Editing a minibinder against a DNA-binding transcriptional regulator

The target was a DNA-binding transcriptional regulator: MSQLSRLIAILTLLKSKRLLTANELAQKFDVSIRTIYRDIRKLEEAGVPVTTIEGRGYSLMEGYQVAPVQFTEKQANALITAQHLVNQTKDISFVEDFKEALTKIKSVFRSSIQEKSELLDSKIHIFNNNYENISSNALSEIQLAITNFNYVEINYCKANDTNISFRKIEPYAFYSTNHKWILIAWCHLRDEYRAFRIDRIQHFKILNNTFEDRKFNLQTYFQSCPYNGK

The starting binder was: MSEIGKTKYGRVEAELLNGDKTLKVKIFADTEEDELALMQEVRDQVIENNDGDYSQSVSPKSADKYDRTIIFDSDDSEFKLIFKKS

Here is the predicted structure of the unmutated complex.
């Protein structure tokens, strides 16, 4: 194995593991411990932030795990602002998944950018409006079903109605208007595409079974679905 | 029941059929841009005023007009007429 190939392999291992000893690396690559010391020095000279923990081994500097992605201050500010906008979405699952994703992204900001983004976070306010009575908790899971072509079972309840309708559906698309999320899905009860308000889905279950894509096209759905004379 | 409305994008004629389980909407616009906006405004009103799930059908584009028919069908809920005050 060439030195270059070994250096790349060492970097890959350090990205995937929290701590590696010189002995572990020497055994892994069938080289001397002295060769590993030289390899680590070469990585450091190349700008890889290797942390040496005396008596314990090598790790990458905290936060280097996302090293291929660097954010400018303006990009970080856009992400912080987007969190405040996303918080206005009334789907609990989506808001929480976005917060978790953004927390991970913020962990790789350079410290100066992190300080400024924390300051900006306190400088943004978005007033509530008259859409507060609409909420749901299904957007993130049904998005997974859309991209993985999973069947979904739903209990659908009309507003002001205690009757619950059970449906097995093939989910295809979302759109949003007036703070409402609409799921477009093939409904096996009705044997056609149906529009569902997500806030009216009381329970849902994503099935492991997959459906064959009917070649749904969202633009066609909005503009040129055939008139069937019903 | 039927209703005629006018918006900044064009004119709308709406009719309840099939025991109010079908809403037929004709729209009349002067441009393609207004046609698309008017169709979306109709959908927004259906979402705001209808409680159930429904299907949608849209008539084919006309070659020389911006008139469209959108039909909404529900099996177990009733539509209401779609003008802003309703």
């Amino acid at each position: 194995m060439s030195q270059l190939s070994r250096l790349i392999a060492i970097l890959t291992l350090l990205k995937s593991k929290r701590l590696l000893t010189a002995n572990e690396l020497a055994q892994k690559f069938d080289v001397s411990i002295r060769t590993i010391y030289r390899d680590i020095r070469k990585l450091e000279e190349a700008g890889v932030p290797v942390t040496t923990i005396e008596g314990r081994g090598y790790s990458l500097m905290e936060g280097y795990q996302v090293a291929p992605v660097q954010f400018t201050e303006k990009q970080a500010n856009a992400l912080i602002t987007a969190q405040h906008l996303v918080n206005q979405t009334k789907d609990i699952s989506f808001v929480e998944d976005f917060k978790e994703a953004l927390t991970k992204i913020k962990s790789v900001f350079r410290s100066s950018i992190q300080e400024k983004s924390e300051l900006l976070d306190s400088k943004i306010h978005i007033f509530n409006n008259n859409y507060e009575n609409i909420s749901s908790n299904a957007l993130s899971e049904i998005q997974l079903a859309i991209t993985n072509f999973n069947y979904v079972e739903i209990n659908y309840c009309k507003a002001n109605d205690t009757n619950i309708s059970f449906r097995k559906i093939e989910p295809y698309a979302f759109y949003s208007t007036n703070h409402k999320w609409i799921l477009i899905a093939w409904c096996h009860l009705r044997d056609e595409y149906r529009a569902f308000r997500i806030d009216r889905i009381q329970h849902f279950k994503i099935l492991n079974n997959t459906f064959e894509d009917r070649k749904f096209n969202l633009q066609t759905y909005f503009q040129s679905c055939p008139y069937n004379g019903k | 029941m039927s209703e005629i409305g006018k918006t900044k994008y064009g004119r709308v004629e709406a009719e309840l059929l099939n025991g109010d389980k079908t809403l037929k909407v004709k729209i009349f616009a002067d441009t393609e841009e207004d046609e698309l906006a008017l169709m979306q405004e109709v959908r927004d009103q259906v979402i705001e005023n209808n409680d159930g799930d429904y299907s949608q059908s849209v008539s084919p584009k006309s070659a020389d007009k911006y008139d469209r028919t959108i039909i909404f069908d529900s099996d177990d809920s009733e539509f209401k007429l779609i003008f802003k005050k309703s």

All structures and binding effects here were computed rather than measured, and may be mistaken.

Carrying E48D/D53E, the binder was predicted to bind less well than its parent, the starting design. In helix 1, the shorter D48 kept the salt bridge to target K180 and added a hydrogen bond to target N178. The longer loop residue E53 reached target R190 but lost its backbone hydrogen bond to target R194, and binder D75 lost its salt bridge to that arginine. Disruption around R194 may have outweighed the gains.

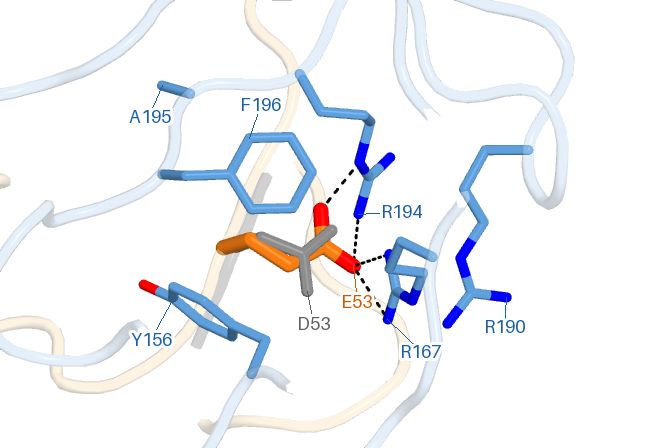
D53E, with the old side chain in gray, the new in orange, and target residues including Y156, R167, R190 and R194 in blue. In every panel, a dashed line is a polar contact in that particular model; the text counts only contacts that most of the models share.

With D51Y/G52E, the modelled association seemed to deteriorate. In the loop, Y51 lay against target A159, R197 and R200 but could not replace the aspartate's salt bridge to R200. E52 settled against target K158 and A159, where glycine had made little contact. Losing the ion pair or glycine's flexibility could have been the cost.

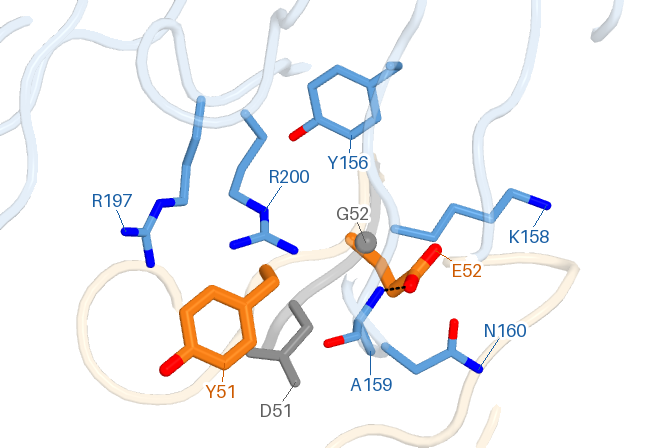
D51Y/G52E beside target K158, A159, R197 and R200.

With D51E/Q56W, predicted binding weakened sharply. In the parent, D51 paired with target R200, and Q56 in strand 4 hydrogen-bonded to the backbone of target Y221. The design could not be placed reliably on the target, leaving it open whether the longer acid or the bulky indole was responsible.

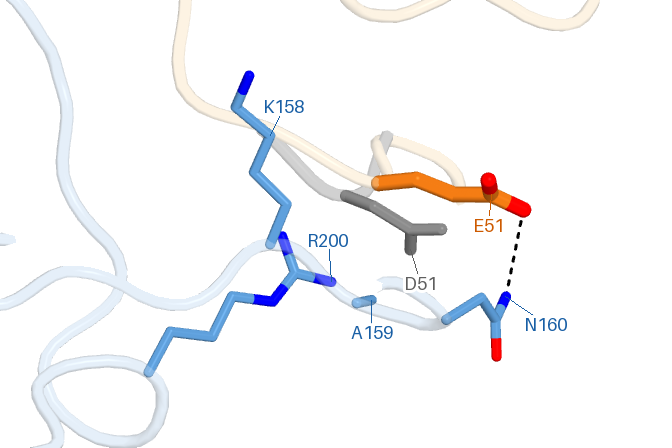
D51E near target K158, A159, N160 and R200.

For E48D/G52S, the prediction was better binding, and this design became the parent. D48 again engaged target N178 and K180, while S52, like glycine, only grazed target Y156 and K158. Binder D51 gained a salt bridge to target R197, and the backbone of binder S74 bonded to target R194. Since E48D was tolerated here, D53E looked the likelier liability in the first design, although neither edit here was tested alone.

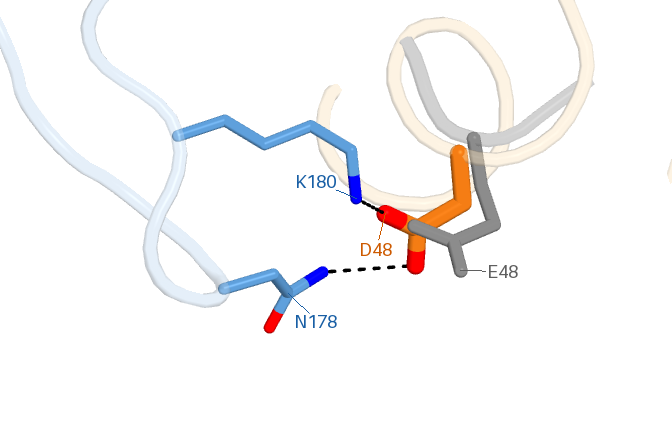
E48D with target N178 and K180.

Carrying S52Y/Y54M, the binder was greatly impaired in predicted binding. Y52 found contact with target A159. In strand 4, M54 kept the main-chain hydrogen bond to target A195 but lost the tyrosine's packing against it. A flexible methionine may have been a poor substitute for the ring, or tyrosine may have been too large for the loop at 52.

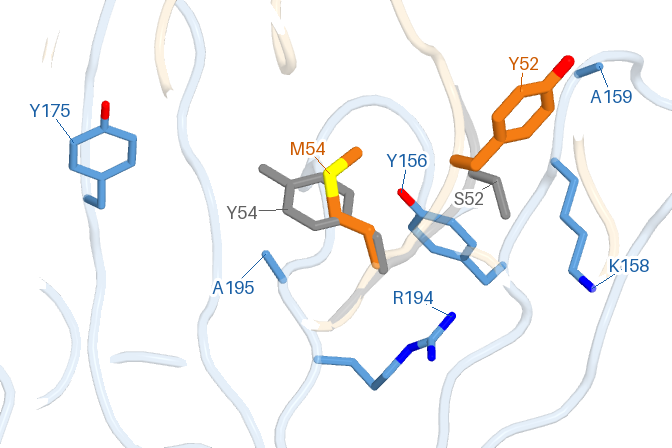
S52Y/Y54M among target K158, A159, Y175 and A195.

With N50S/S57Y, the computed association seemed to improve, and both edits were carried forward. S57 in strand 4 had had no lasting partner, whereas tyrosine lay against target P226 and Y227, ring surfaces that suit an aromatic side chain. In the loop, N50 had only brushed target R197; S50 made a backbone hydrogen bond to target R200, and neighbouring D51 gained a main-chain bond with target A159. Either site could have supplied the gain.

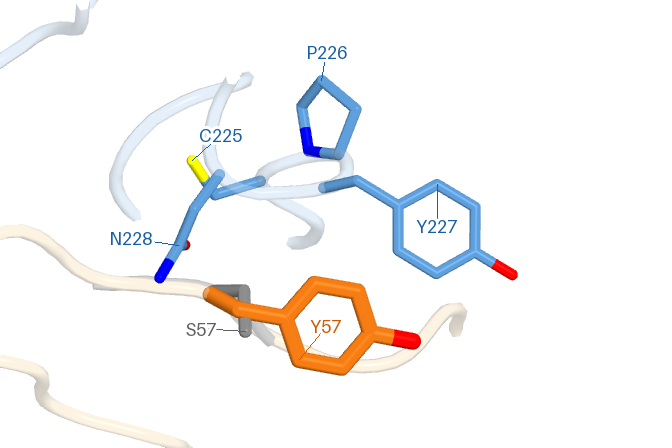
S57Y alongside target C225, P226, Y227 and N228.

With S55A/Y57K, predicted binding held about steady, and the parent was retained. K57 still rested on target P226 and Y227, presumably through its methylene chain, suggesting that a ring was not essential. On the same strand, A55 kept contact with target E192 and added R194, while binder I47 and V58 lost some packing. These shifts may have cancelled out.

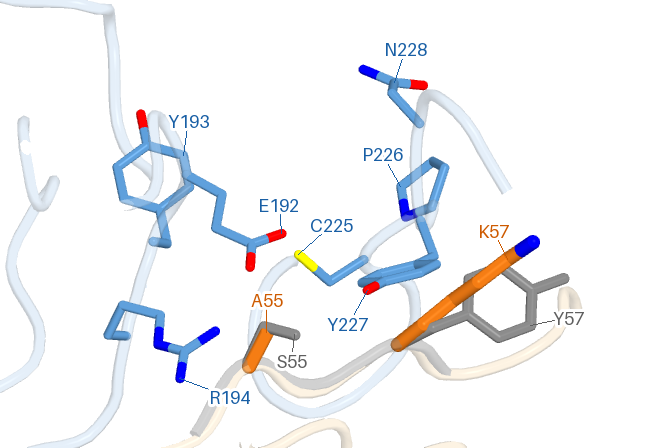
S55A/Y57K with target E192, R194, P226 and Y227.

For D53T/D76E, the prediction was much worse binding. No dependable complex emerged, so only the old contacts offered clues. D53 had sat against target Y156 and F196 while pairing with R167 and R194, salt bridges that neutral threonine cannot make. In another binder loop, D76 had paired with target K158 and R190; glutamate preserved its charge but altered its reach.

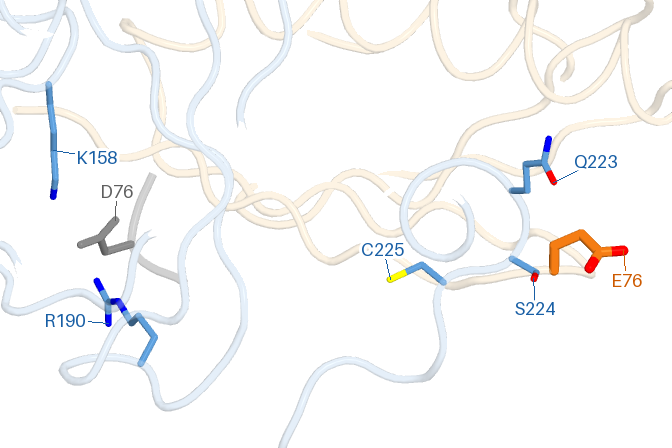
D76E, overlaid on the parent's pose, near target K158 and R190.

Carrying D48N/D53E, the binder was expected to bind far less well than the parent, and its position on the target was uncertain. Asparagine removed the charge that had paired with target K180, while glutamate lengthened the acid facing target R167 and R194. This second setback involving D53E suggested that charge alone was not enough at 53, though D48N may have contributed.

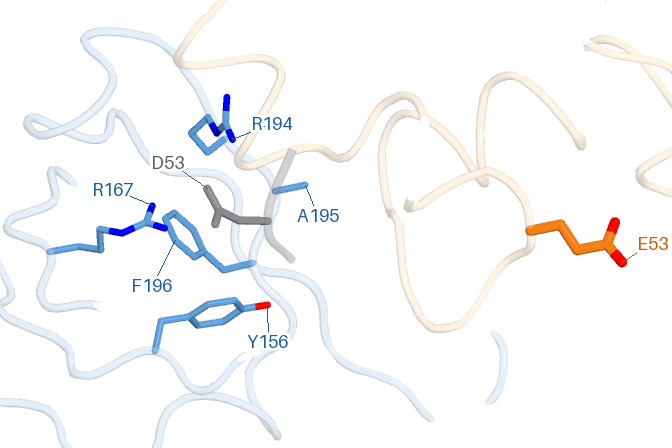
D53E, superimposed on the parent's pose, among target Y156, R167, R194 and F196.

With D44S/I47V, the modelled association seemed to improve, giving a new parent. Both edits lay in helix 1. S44 kept the hydrogen bond to target T177 and now also packed against it. V47 gave up isoleucine's contact with target Y175, retained I182 and R197, and picked up T177 and K180, while binder D48 regained packing against target N178. The smaller side chains may together have let the helix sit more snugly.

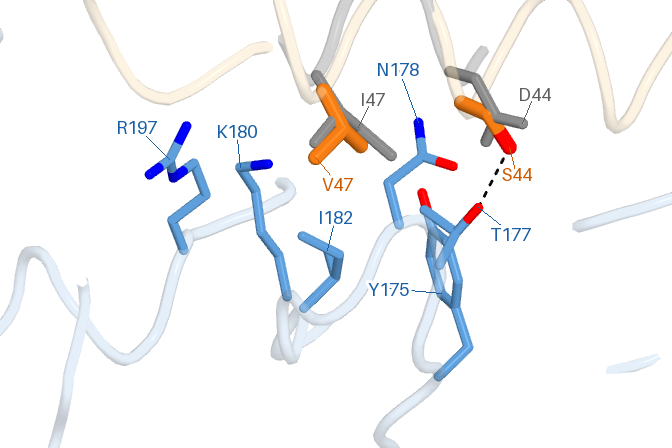
D44S/I47V facing target Y175, T177, K180, I182 and R197.

With S52D/S77Q, predicted binding weakened greatly. The edited loop positions explained little: residue 52 still lay against target K158, and residue 77 still only skimmed it. Elsewhere, binder V47 lost its backbone hydrogen bond to target R197, and binder Y57 came off target P226, hinting at a wider shift. Placing an acid beside the lysine had produced no salt bridge.

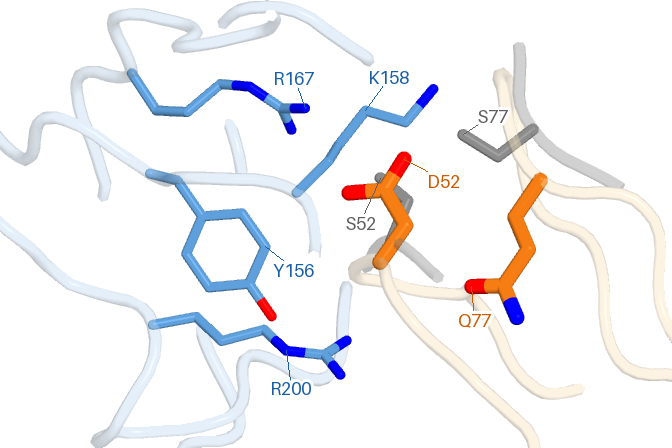
S52D/S77Q near target Y156, K158, R167 and R200.

For D53W/Q56L, the prediction was far poorer binding, with no trustworthy arrangement of the two chains. Tryptophan put a large neutral ring where aspartate had paired with target R167 and R194, and leucine lacked the amide that had bonded to the backbone of target Y221. Added hydrophobic surface apparently could not make up for these polar interactions.

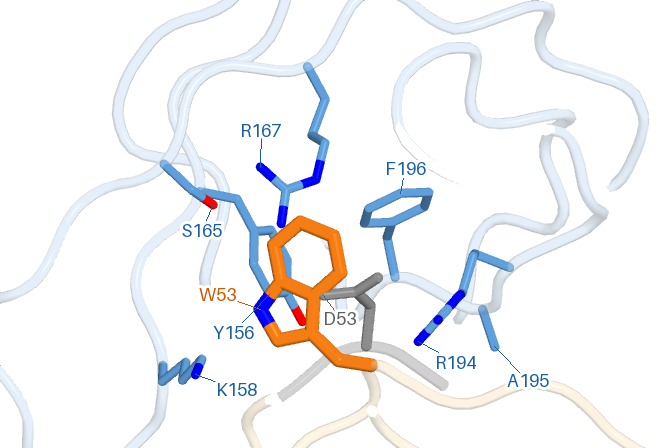
D53W among target Y156, R167, R194 and F196.

Carrying Y54L/S74T, the binder was severely impaired in computed binding and could not be positioned with confidence. In the parent, Y54 and the loop residue S74 made backbone hydrogen bonds to target A195 and R194, respectively. The replacements could in principle do the same, so loss of the tyrosine's packing, or threonine's branching in the loop, seemed more plausible causes.

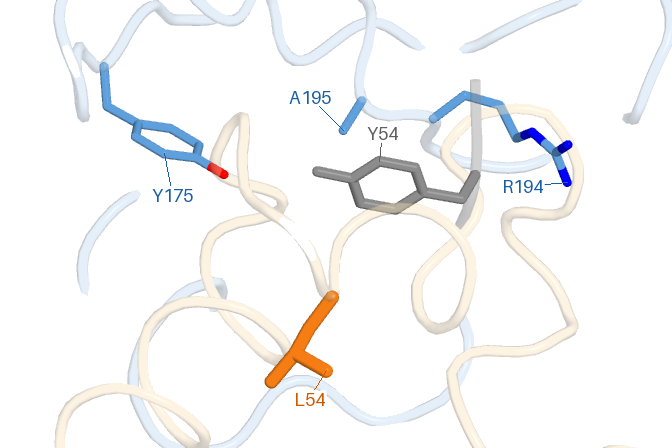
Y54L, overlaid on the parent's pose, with target Y175, R194 and A195.

With Y54L/V58A, the predicted association seemed to deteriorate drastically, leaving no reliable contacts to inspect. Both edits trimmed strand 4. V58 had rested against target Q223 and S224 while bonding main chain to main chain with C225, much as Y54 did with target A195. Their side chains may have helped hold the strand in place for those bonds.

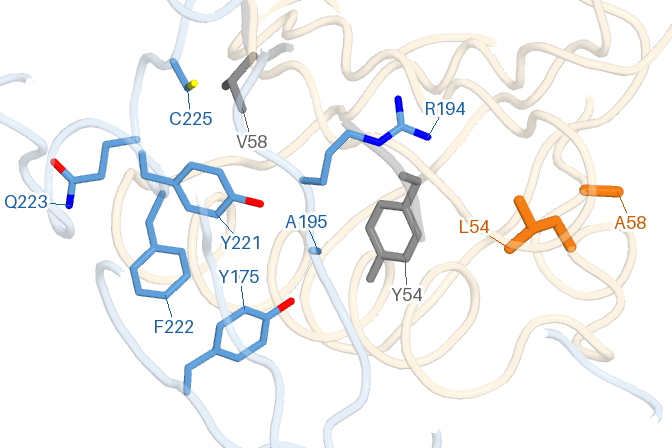
Y54L/V58A, laid onto the parent's pose, near target Y175, A195, Q223 and C225.

With Y54H/D76N, predicted binding fell steeply, and the binding mode was unresolved. Histidine offered a smaller, more polar ring where tyrosine had met target A195, and asparagine removed the charge that had paired with target K158 and R190. Every design replacing Y54 had fared much worse, which pointed to a need for tyrosine, although a second edit was always present.

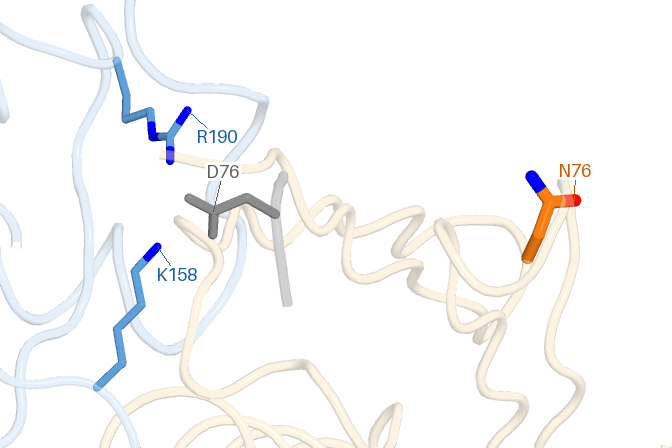
D76N, superimposed on the parent's pose, beside target K158 and R190.

The best design overall carried D44S/I47V/E48D/N50S/G52S/S57Y and was predicted to bind far better than the start: MSEIGKTKYGRVEAELLNGDKTLKVKIFADTEEDELALMQEVRSQVVDNSDSDYSQYVSPKSADKYDRTIIFDSDDSEFKLIFKKS

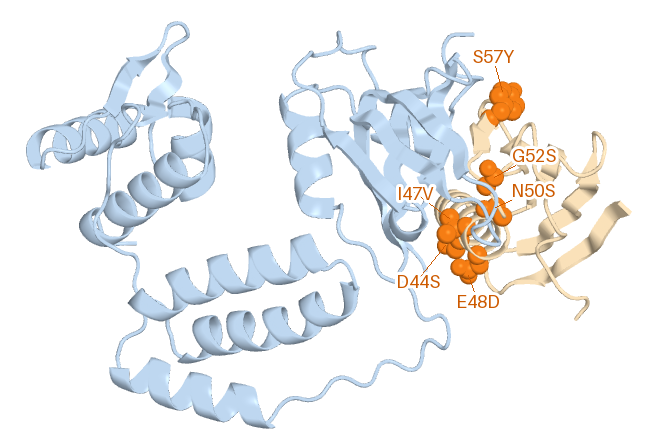
The whole final complex, with the target in pale blue, the binder in pale orange, and side chains that differ from the start as orange spheres.

Against this target, the predictions favored short acids facing the basic side chains: binder D53 at target R167 and R194, binder D75 and D76 around target R190, and binder D48 at target K180. Along strand 4, they favored main-chain pairing supported by tyrosine at 54 and valine at 58, glutamine at 56 to bond with the backbone of target Y221, and a side chain at 57 long enough to lie on target P226 and Y227, as tyrosine and lysine both did. In helix 1 and the following loop, they preferred compact residues: serine at 44, 50 and 52, valine at 47 and aspartate at 51.

Because the edits came in pairs, these individual preferences remained inferences. The predictions argued most consistently against replacing binder D53, even with glutamate, or binder Y54, and more tentatively against changing binder D51, Q56 or D76 or putting a bulky or acidic residue at 52.